# Mutating a nanobody against a Leptotrichia YARHG domain protein

The site considered here poses a problem of polarity. It mixes charged side chains and exposed loop backbone with a tyrosine and a few aliphatic residues, so a binder must cover the nonpolar parts while compensating polar groups for the water they lose. The target is a YARHG domain-containing protein from Leptotrichia, possibly a single domain of it.

Target sequence: MNENSSSTTVNGSNDFNSNLDLNDLHKLINEVNSGDDSSLSNYIKADLRILRNMVFAEKGFRIQKAGLKEYFEQKSWYNPYIDNQNDISLNIKEKRFLKAVQKYEEN

Starting nanobody: EVQLVESGGGLVQAGGSLRLFCAASGFTLDNQLVAWLRQAPGKRREWVALIRDDGSTKYADSVKDRFTISRDNAKNTVSLQMNSLKPEDTAIYFCARHSSSGNPLWGQGTQVTVSS

Computed backbone of the complex, before any changes:
């Protein structure tokens, strides 16, 4: 589920909301877990990619994909120490959020 | 109430050794992934080593074969044995605990200074 491939650099760098941060992520996680994922349809795919990767970045995962790496390196809370996705433990709210984001990101 | 506290830092000559400790209070470190990171002046915090819940370990290439991470569940600590220290190892060393229930928990750090 993390984004360590190079495919997003062009799209993510030019089209994303530069102000997306933890408050946005946590608000959306709460909305999805209250049963309403419809606000995700208001985000372009580049922003959804940022939100998906932010779940992992907040938990200490190292984002290596160009563009996304630089995005998260600007965040004071970003201190990565896990290189293997299998070492990231997600709770149920995070898993539900990622599934919802994937739905809108794929369509 | 719930915290990690690092200790064991200090001043050491190049080639020397230090052992750092990461002690948990208010919770147990059993079955949790624990990592050591370090931050040199003017640099970003970088990962050094981790120990998984099953006891398996992983090291950054820059410290491999010189540093050893280990867990002591009876003392509720994780330690970092640092041998063959170099001036480049000078940094504030932090421990972190990874958990599914929330963001990583960080200690406040301990200073290691390696003089030539």
């Amino acid at each position: 589920m993390n984004e360590n491939s190079s495919s997003t650099t062009v799209n993510g760098s030019n089209d994303f909301n530069s102000n997306l941060d933890l408050n946005d992520l946590h608000k959306l996680i709460n909305e999805v877990n209250s049963g309403d994922d419809s606000s995700l349809s208001n985000y372009i795919k580049a922003d959804l990619r940022i939100l998906r990767n932010m779940v992992f970045a907040e938990k200490g995962f190292r984002i290596q994909k160009a563009g996304l790496k630089e995005y998260f390196e600007q965040k004071s809370w970003y201190n990565p120490y896990i290189d293997n996705q299998n070492d990231i433990s997600l709770n149920i709210k995070e898993k539900r959020f990622l599934k919802a984001v994937q739905k809108y990101e794929e369509n | 109430e719930v915290q990690l506290v690092e200790s064991g830092g200090g001043l050491v000559q190049a080639g020397g050794s230090l052992r750092l400790f990461c002690a948990a209070s208010g919770f147990t470190l059993d079955n949790q992934l624990v990592a050591w990171l370090r931050q040199a002046p003017g640099k970003r915090r970088e990962w050094v080593a981790l120990i998984r819940d099953d006891g398996s370990t992983k090291y950054a290439d820059s410290v491999k074969d010189r540093f050893t991470i280990s867990r002591d569940n009876a003392k509720n600590t994780v330690s970092l044995q640092m041998n063959s220290l170099k001036p480049e190892d000078t940094a504030i060393y932090f421990c972190a605990r990874h958990s599914s229930s929330g963001n990583p928990l960080w200690g406040q750090g301990t200073q290691v200074t390696v003089s030539s």

All structures and outcomes below are computational predictions, not measurements. Numbering is sequential along each chain and follows no antibody scheme.

At the start, nanobody A35, L37, W47, A96, H98, P104 and W106 surround target Y81, and nanobody R52 forms a salt bridge with target D87. Each step mutates the working design, the best nanobody so far. Mutated positions 50–58 lie in CDR2, and 96–104 in CDR3.

## A96Q/N103S

Nanobody A96 rests against target Y81, and N103 hydrogen-bonds to target E58. With glutamine and serine in their places, predicted affinity falls sharply. The variant cannot be placed reliably, so crowding of the tyrosine and loss of the hydrogen bond are only possibilities.

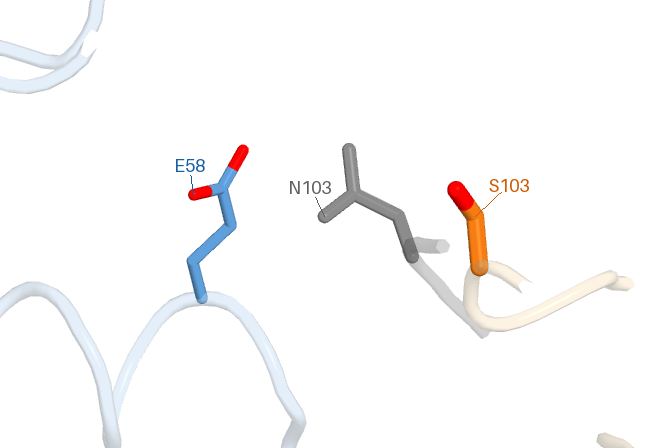
N103S is overlaid on the earlier pose beside target E58, with the old side chain gray, the new orange and the target blue. The close-ups each come from a single predicted structure, whose polar contacts are dashed; the text goes by what most predictions agree on, which may be fewer bonds.

## S100T/P104F

Nanobody S100 contacts target S89 and N91, while P104 lies against target K59 and Y81. Enlarging both is computed to be unfavorable. No dependable binding mode emerges; phenylalanine may not fit the proline's space.

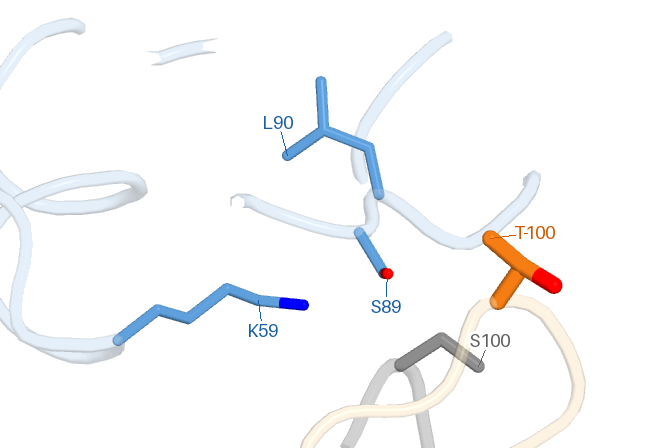
S100T is shown with target K59, S89 and L90.

## S100D/N103R

Charges replace S100, beside target S89 and N91, and N103, the partner of target E58. Predicted affinity rises, and both mutations enter the working design. R103 forms a salt bridge with target E58, and the D100 backbone adds a hydrogen bond to target K59. Either could account for the gain.

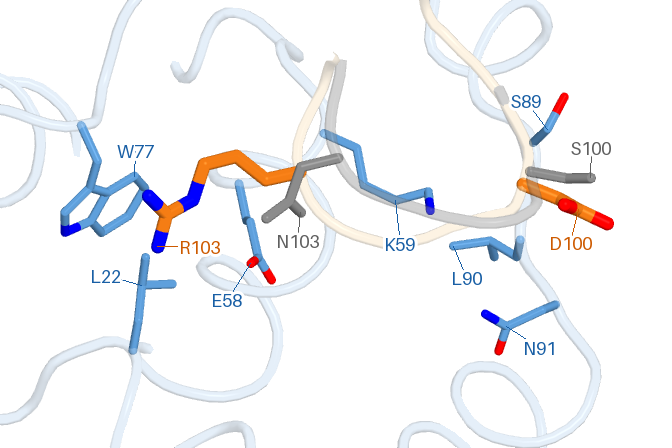
S100D/N103R appears among target residues including E58, K59, S89 and N91.

## D53P/S101G

Nanobody D53 has no lasting target contact, while the S101 backbone bonds to target K59. The variant is expected to be a much stronger binder and becomes the working design. P53 remains out of contact and G101 only grazes the target, but the backbones of S99, D100 and G102 gain hydrogen bonds to target K59, N91 and E94, respectively. Glycine may let CDR3 settle, although proline could also help by stiffening CDR2.

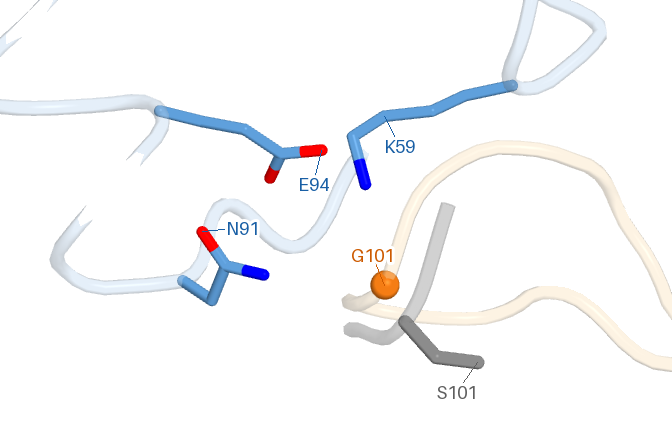
S101G is shown near target K59, N91 and E94.

## L50Y/S99T

Nanobody L50 brushes target Y81, and the S99 backbone bonds to target K59. With both enlarged, predicted affinity falls steeply. Y50 meets target Y81 and hydrogen-bonds to target D83 and D87, but nanobody positions 99 and 102 lose their backbone bonds. Disturbing CDR3 plausibly outweighs the added contacts.

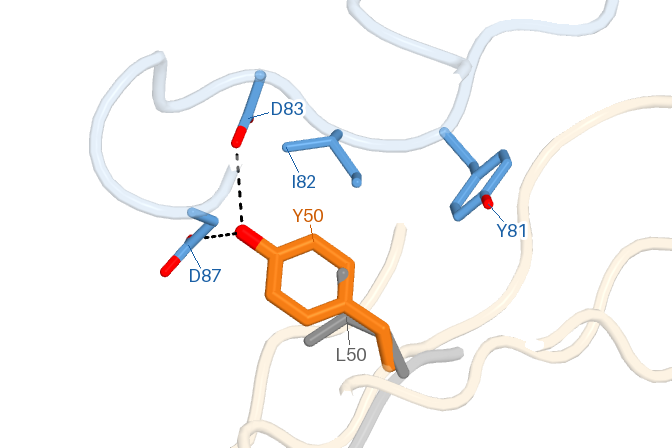
L50Y is drawn with target Y81, I82, D83 and D87.

## R97Y/D100T

Nanobody R97 scarcely reaches target Y81, whereas D100 engages target K59, S89 and N91. This step is computed to be unfavorable. Y97 stays marginal, and T100 loses close contact with target S89 and N91 and one backbone bond, despite small gains elsewhere. Branched threonine may suit this turn poorly.

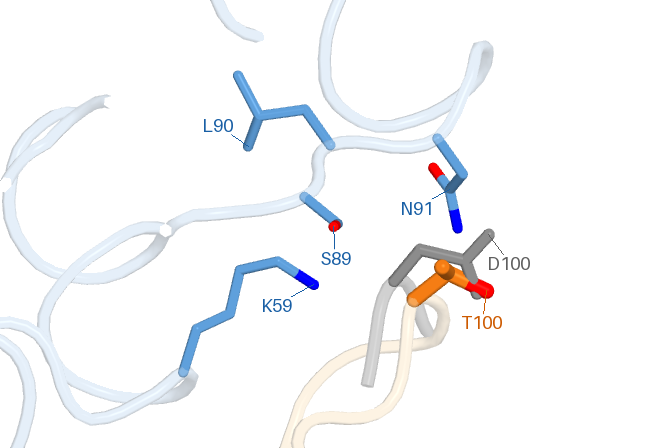
D100T appears beside target K59, S89, L90 and N91.

## L50N/S99A

Asparagine replaces L50, at the edge of target Y81, and alanine replaces S99, whose backbone bonds to target K59. A much weaker binder is expected. N50 bonds to the backbone of target Y81, but A99 lacks the bond to target K59. The serine hydroxyl may help shape the loop, though its effect is not isolated.

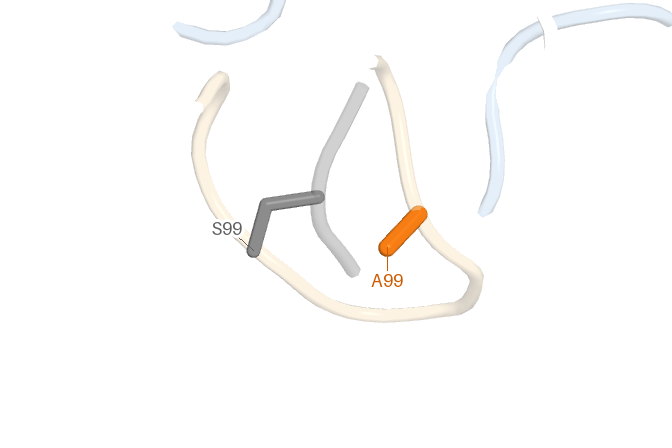
S99A is shown with no target residue near enough to draw.

## G101R/G102R

Nanobody G101 skims target K59, N91 and E94, and the G102 backbone bonds to target E94. With two arginines, predicted affinity is essentially unchanged, and the working design stays. R102 reaches target H26 and E58, and the R101 backbone bonds to target K59, while S99 and D100 each lose a bond. Gains and losses appear to cancel.

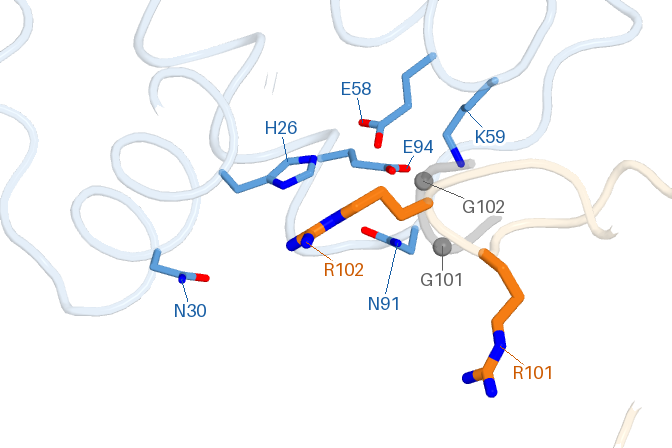
G101R/G102R is drawn with target residues including H26, E58, K59 and E94.

## K58L/R103H

In the working design, K58 forms a salt bridge with target D83, and R103 leans on target L22 and E58. Replacing both is computed to be strongly unfavorable. L58 makes no stable contact, H103 retains only target E58, and two CDR3 backbone bonds disappear. The lost salt bridge is a likely contributor.

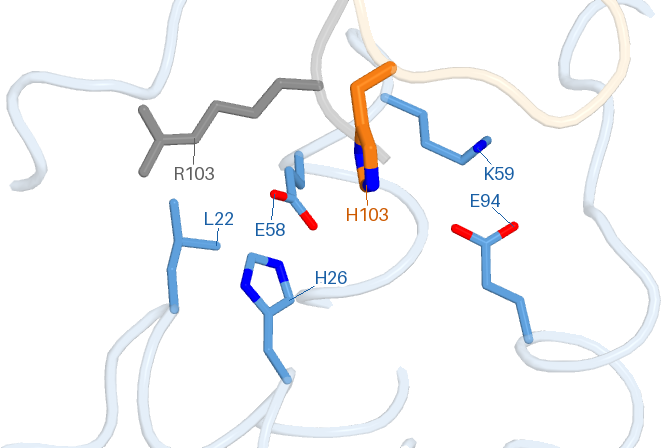
R103H appears with target L22, H26, E58, K59 and E94.

## D100N/G102S

The D100 backbone bonds to target K59 and N91, and that of G102 to target E94. These mutations are computed to be about neutral and are not retained. N100 preserves most contacts, suggesting that the charge is dispensable. S102 loses its bond, and neighboring hydrogen bonds rearrange, perhaps in compensation.

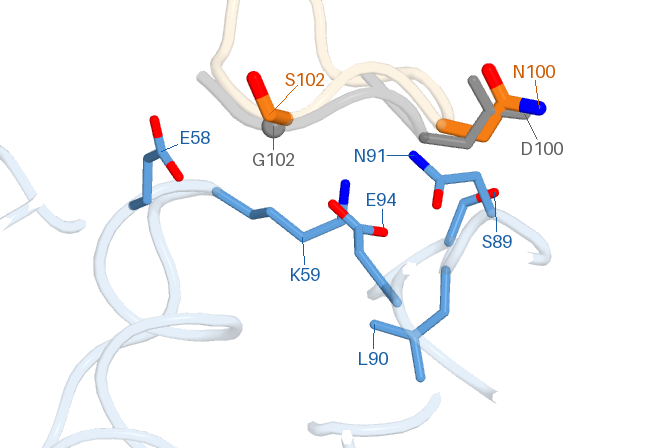
D100N/G102S is shown among target residues including K59, S89, N91 and E94.

## S99R/G101A

Nanobody S99 bonds through its backbone to target K59, and G101 lightly contacts target K59, N91 and E94. With larger side chains, predicted affinity falls. Both positions keep their contacts, which leaves the decline unexplained.

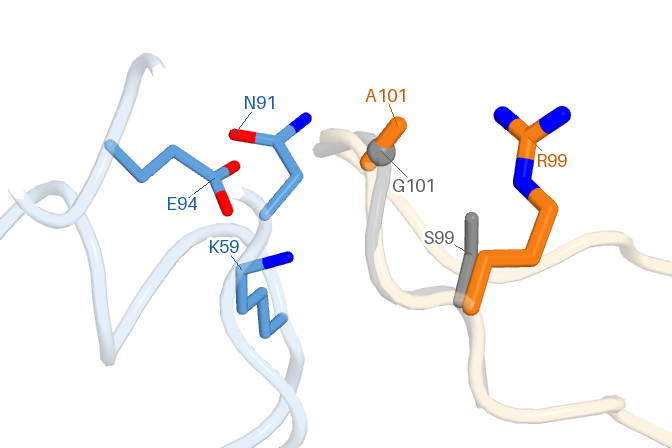
S99R/G101A is drawn near target K59, N91 and E94.

## R97G/R103E

Two arginines are replaced: R97, which grazes target Y81, and R103, which rests on target L22 and E58. The result is expected to be a weaker binder. E103 holds no contact, and nanobody H98 loses contacts with target I82, I88 and S89. Repulsion from target E58 is plausible, as is loosening of the loop base by glycine.

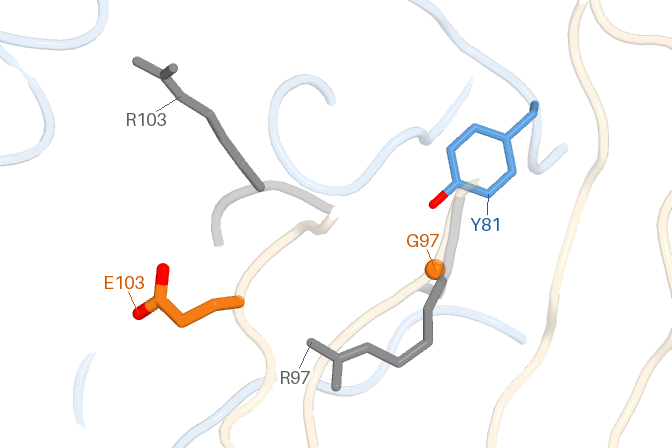
R97G/R103E appears with target Y81, the old binder overlaid on the new pose.

## D100N/G102L

Asparagine again replaces D100, beside target K59, S89 and N91, while leucine replaces G102, the partner of target E94. Predicted affinity falls markedly. Both positions lose their hydrogen bonds. Because D100N is tolerated alongside G102S, leucine is the likelier cause. Arginine is also tolerated at 102, pointing to hydrophobicity or branching more than size.

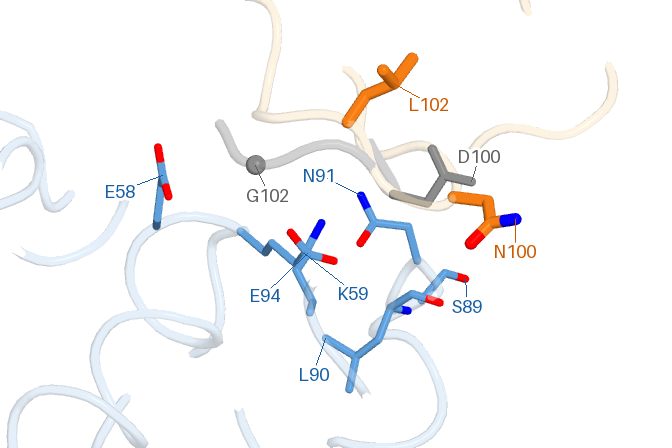
D100N/G102L is shown with target residues including K59, N91 and E94.

## L50W/P104F

Aromatic residues replace L50, at the margin of target Y81, and P104, which contacts target K59 and Y81. The pair is computed to be highly unfavorable. No reliable complex is obtained, but the rings may overfill the space around the tyrosine.

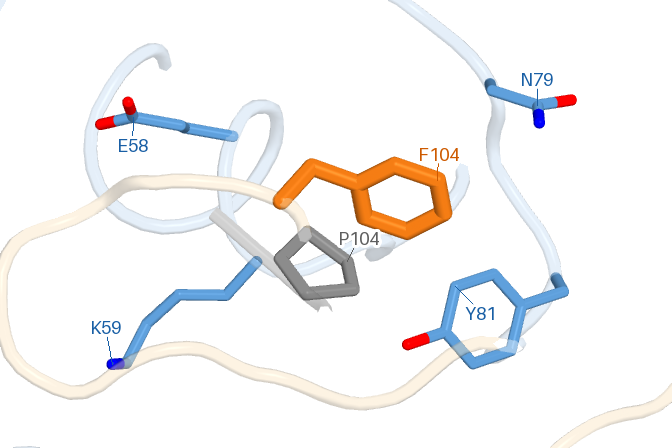
P104F is drawn beside target E58, K59, N79 and Y81.

## L50N/A96W

In the working design, L50 and A96 both touch target Y81 only lightly. With asparagine and tryptophan, the nanobody is expected to be a far weaker binder. Its placement is uncertain. As with A96Q, a larger residue may obstruct the tyrosine, although L50N also features in an earlier large loss.

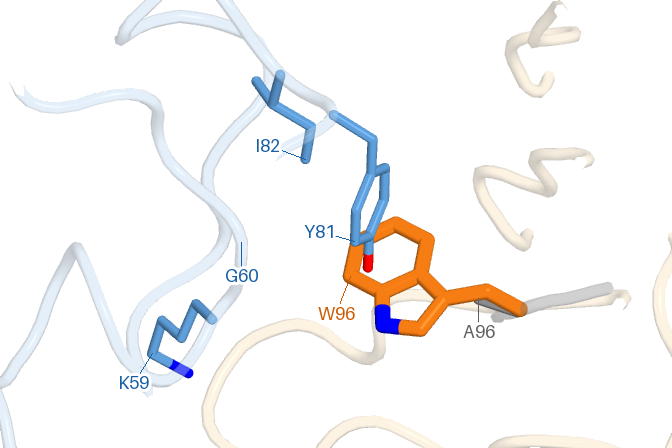
A96W is overlaid on the earlier pose with target K59, G60, Y81 and I82.

## D100P/R103P

Prolines replace D100, which engages target K59, S89 and N91, and R103, which contacts target L22 and E58. Predicted affinity rises, and both are carried forward. P100 gives up its position's hydrogen bonds and sits against target S89 and L90, while P103 meets target E58. The G101 and G102 backbones bond to target E94 and K59, respectively, though a few contacts elsewhere lapse. The prolines may hold the loop in a suitable shape.

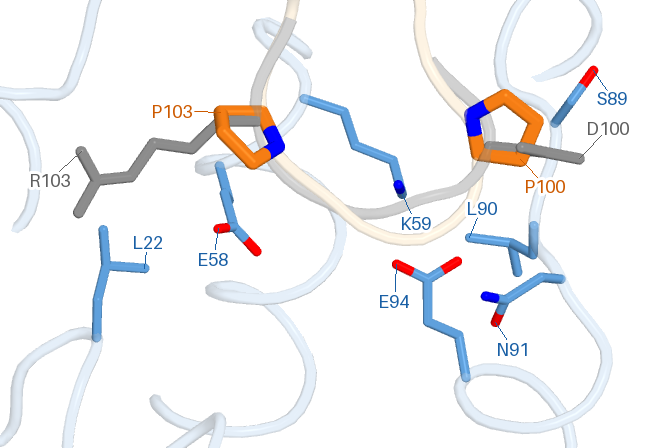
D100P/R103P appears among target residues including E58, K59, S89 and L90.

## H98L/G101S

Nanobody H98 lies against target K59, I88 and S89 and bonds to the backbone of the last; the G101 backbone bonds to target E94. This step is computed to be very unfavorable. The resulting pose is unreliable. Leucine cannot reproduce histidine's hydrogen bond, and serine may restrict the turn.

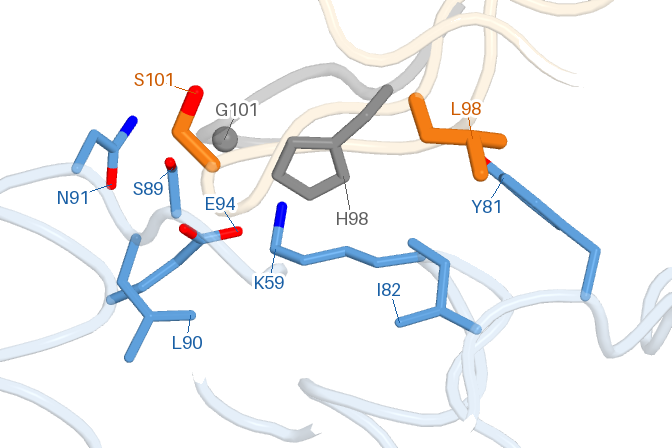
H98L/G101S is overlaid on the earlier pose near target residues including K59, S89 and E94.

## P100E/G102S

Nanobody P100 rests on target S89 and L90, and the G102 backbone bonds to target K59. With glutamate and serine, predicted affinity falls. E100 makes backbone bonds to target K59 and N91, and S102 bonds to target K59 and E94. These contacts do not explain the loss; reduced rigidity might.

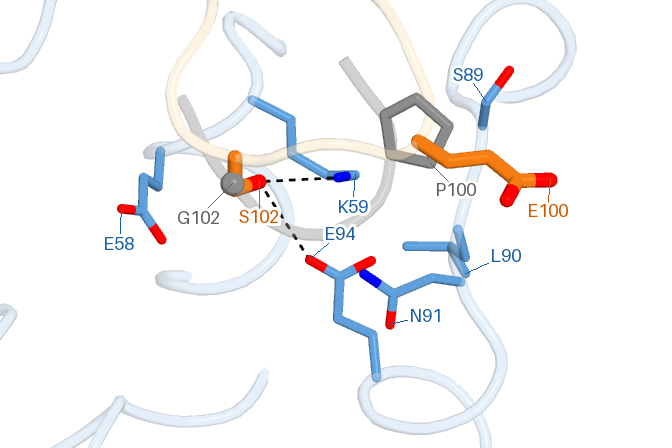
P100E/G102S is shown with target residues including K59, L90, N91 and E94.

## H98P/P103Q

Nanobody H98 engages target K59, I88 and S89, and P103 touches target E58. This variant is expected to be a weaker binder. Q103 keeps its contact, but P98 merely brushes target Y81 and I82, and both loop glycines lose their bonds. Histidine may anchor the loop, with P103 helping to stiffen it.

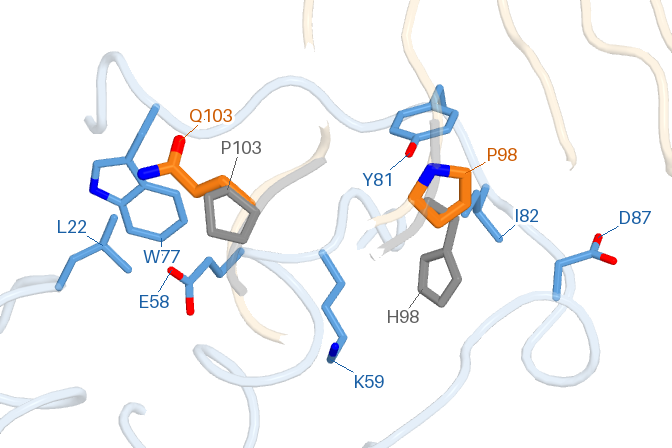
H98P/P103Q is drawn with target residues including E58, Y81 and I82.

## D53P/S100P/S101G/N103P

The best design is the one reached by D100P/R103P. It carries four mutations relative to the start, has a confidently modelled interface, and is expected to be a much stronger binder.

Final sequence: EVQLVESGGGLVQAGGSLRLFCAASGFTLDNQLVAWLRQAPGKRREWVALIRPDGSTKYADSVKDRFTISRDNAKNTVSLQMNSLKPEDTAIYFCARHSPGGPPLWGQGTQVTVSS

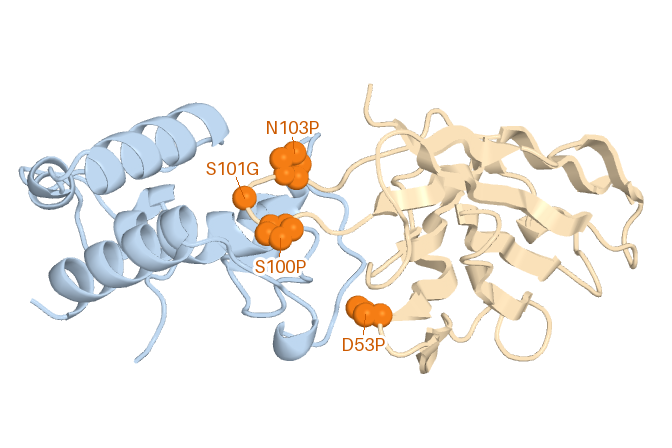
The final complex shows the target in pale blue, the nanobody in pale orange and mutated side chains as orange spheres.

The predictions favor a binder that cradles target Y81 with A35, L37, W47 and P104, pairs R52 and K58 with target D87 and D83, and uses H98 to hydrogen-bond to the target's loop backbone. In CDR3, they favor serine at 99 and two glycines flanked by prolines at 100 and 103, which presents backbone to target K59 and E94.

They disfavor bulk at nanobody positions 96 and 104, threonine at 100, leucine at 102, glutamate at 103, and the tested replacements of L50, K58, R97, H98 and S99. Because every step pairs two mutations, these individual preferences remain inferences.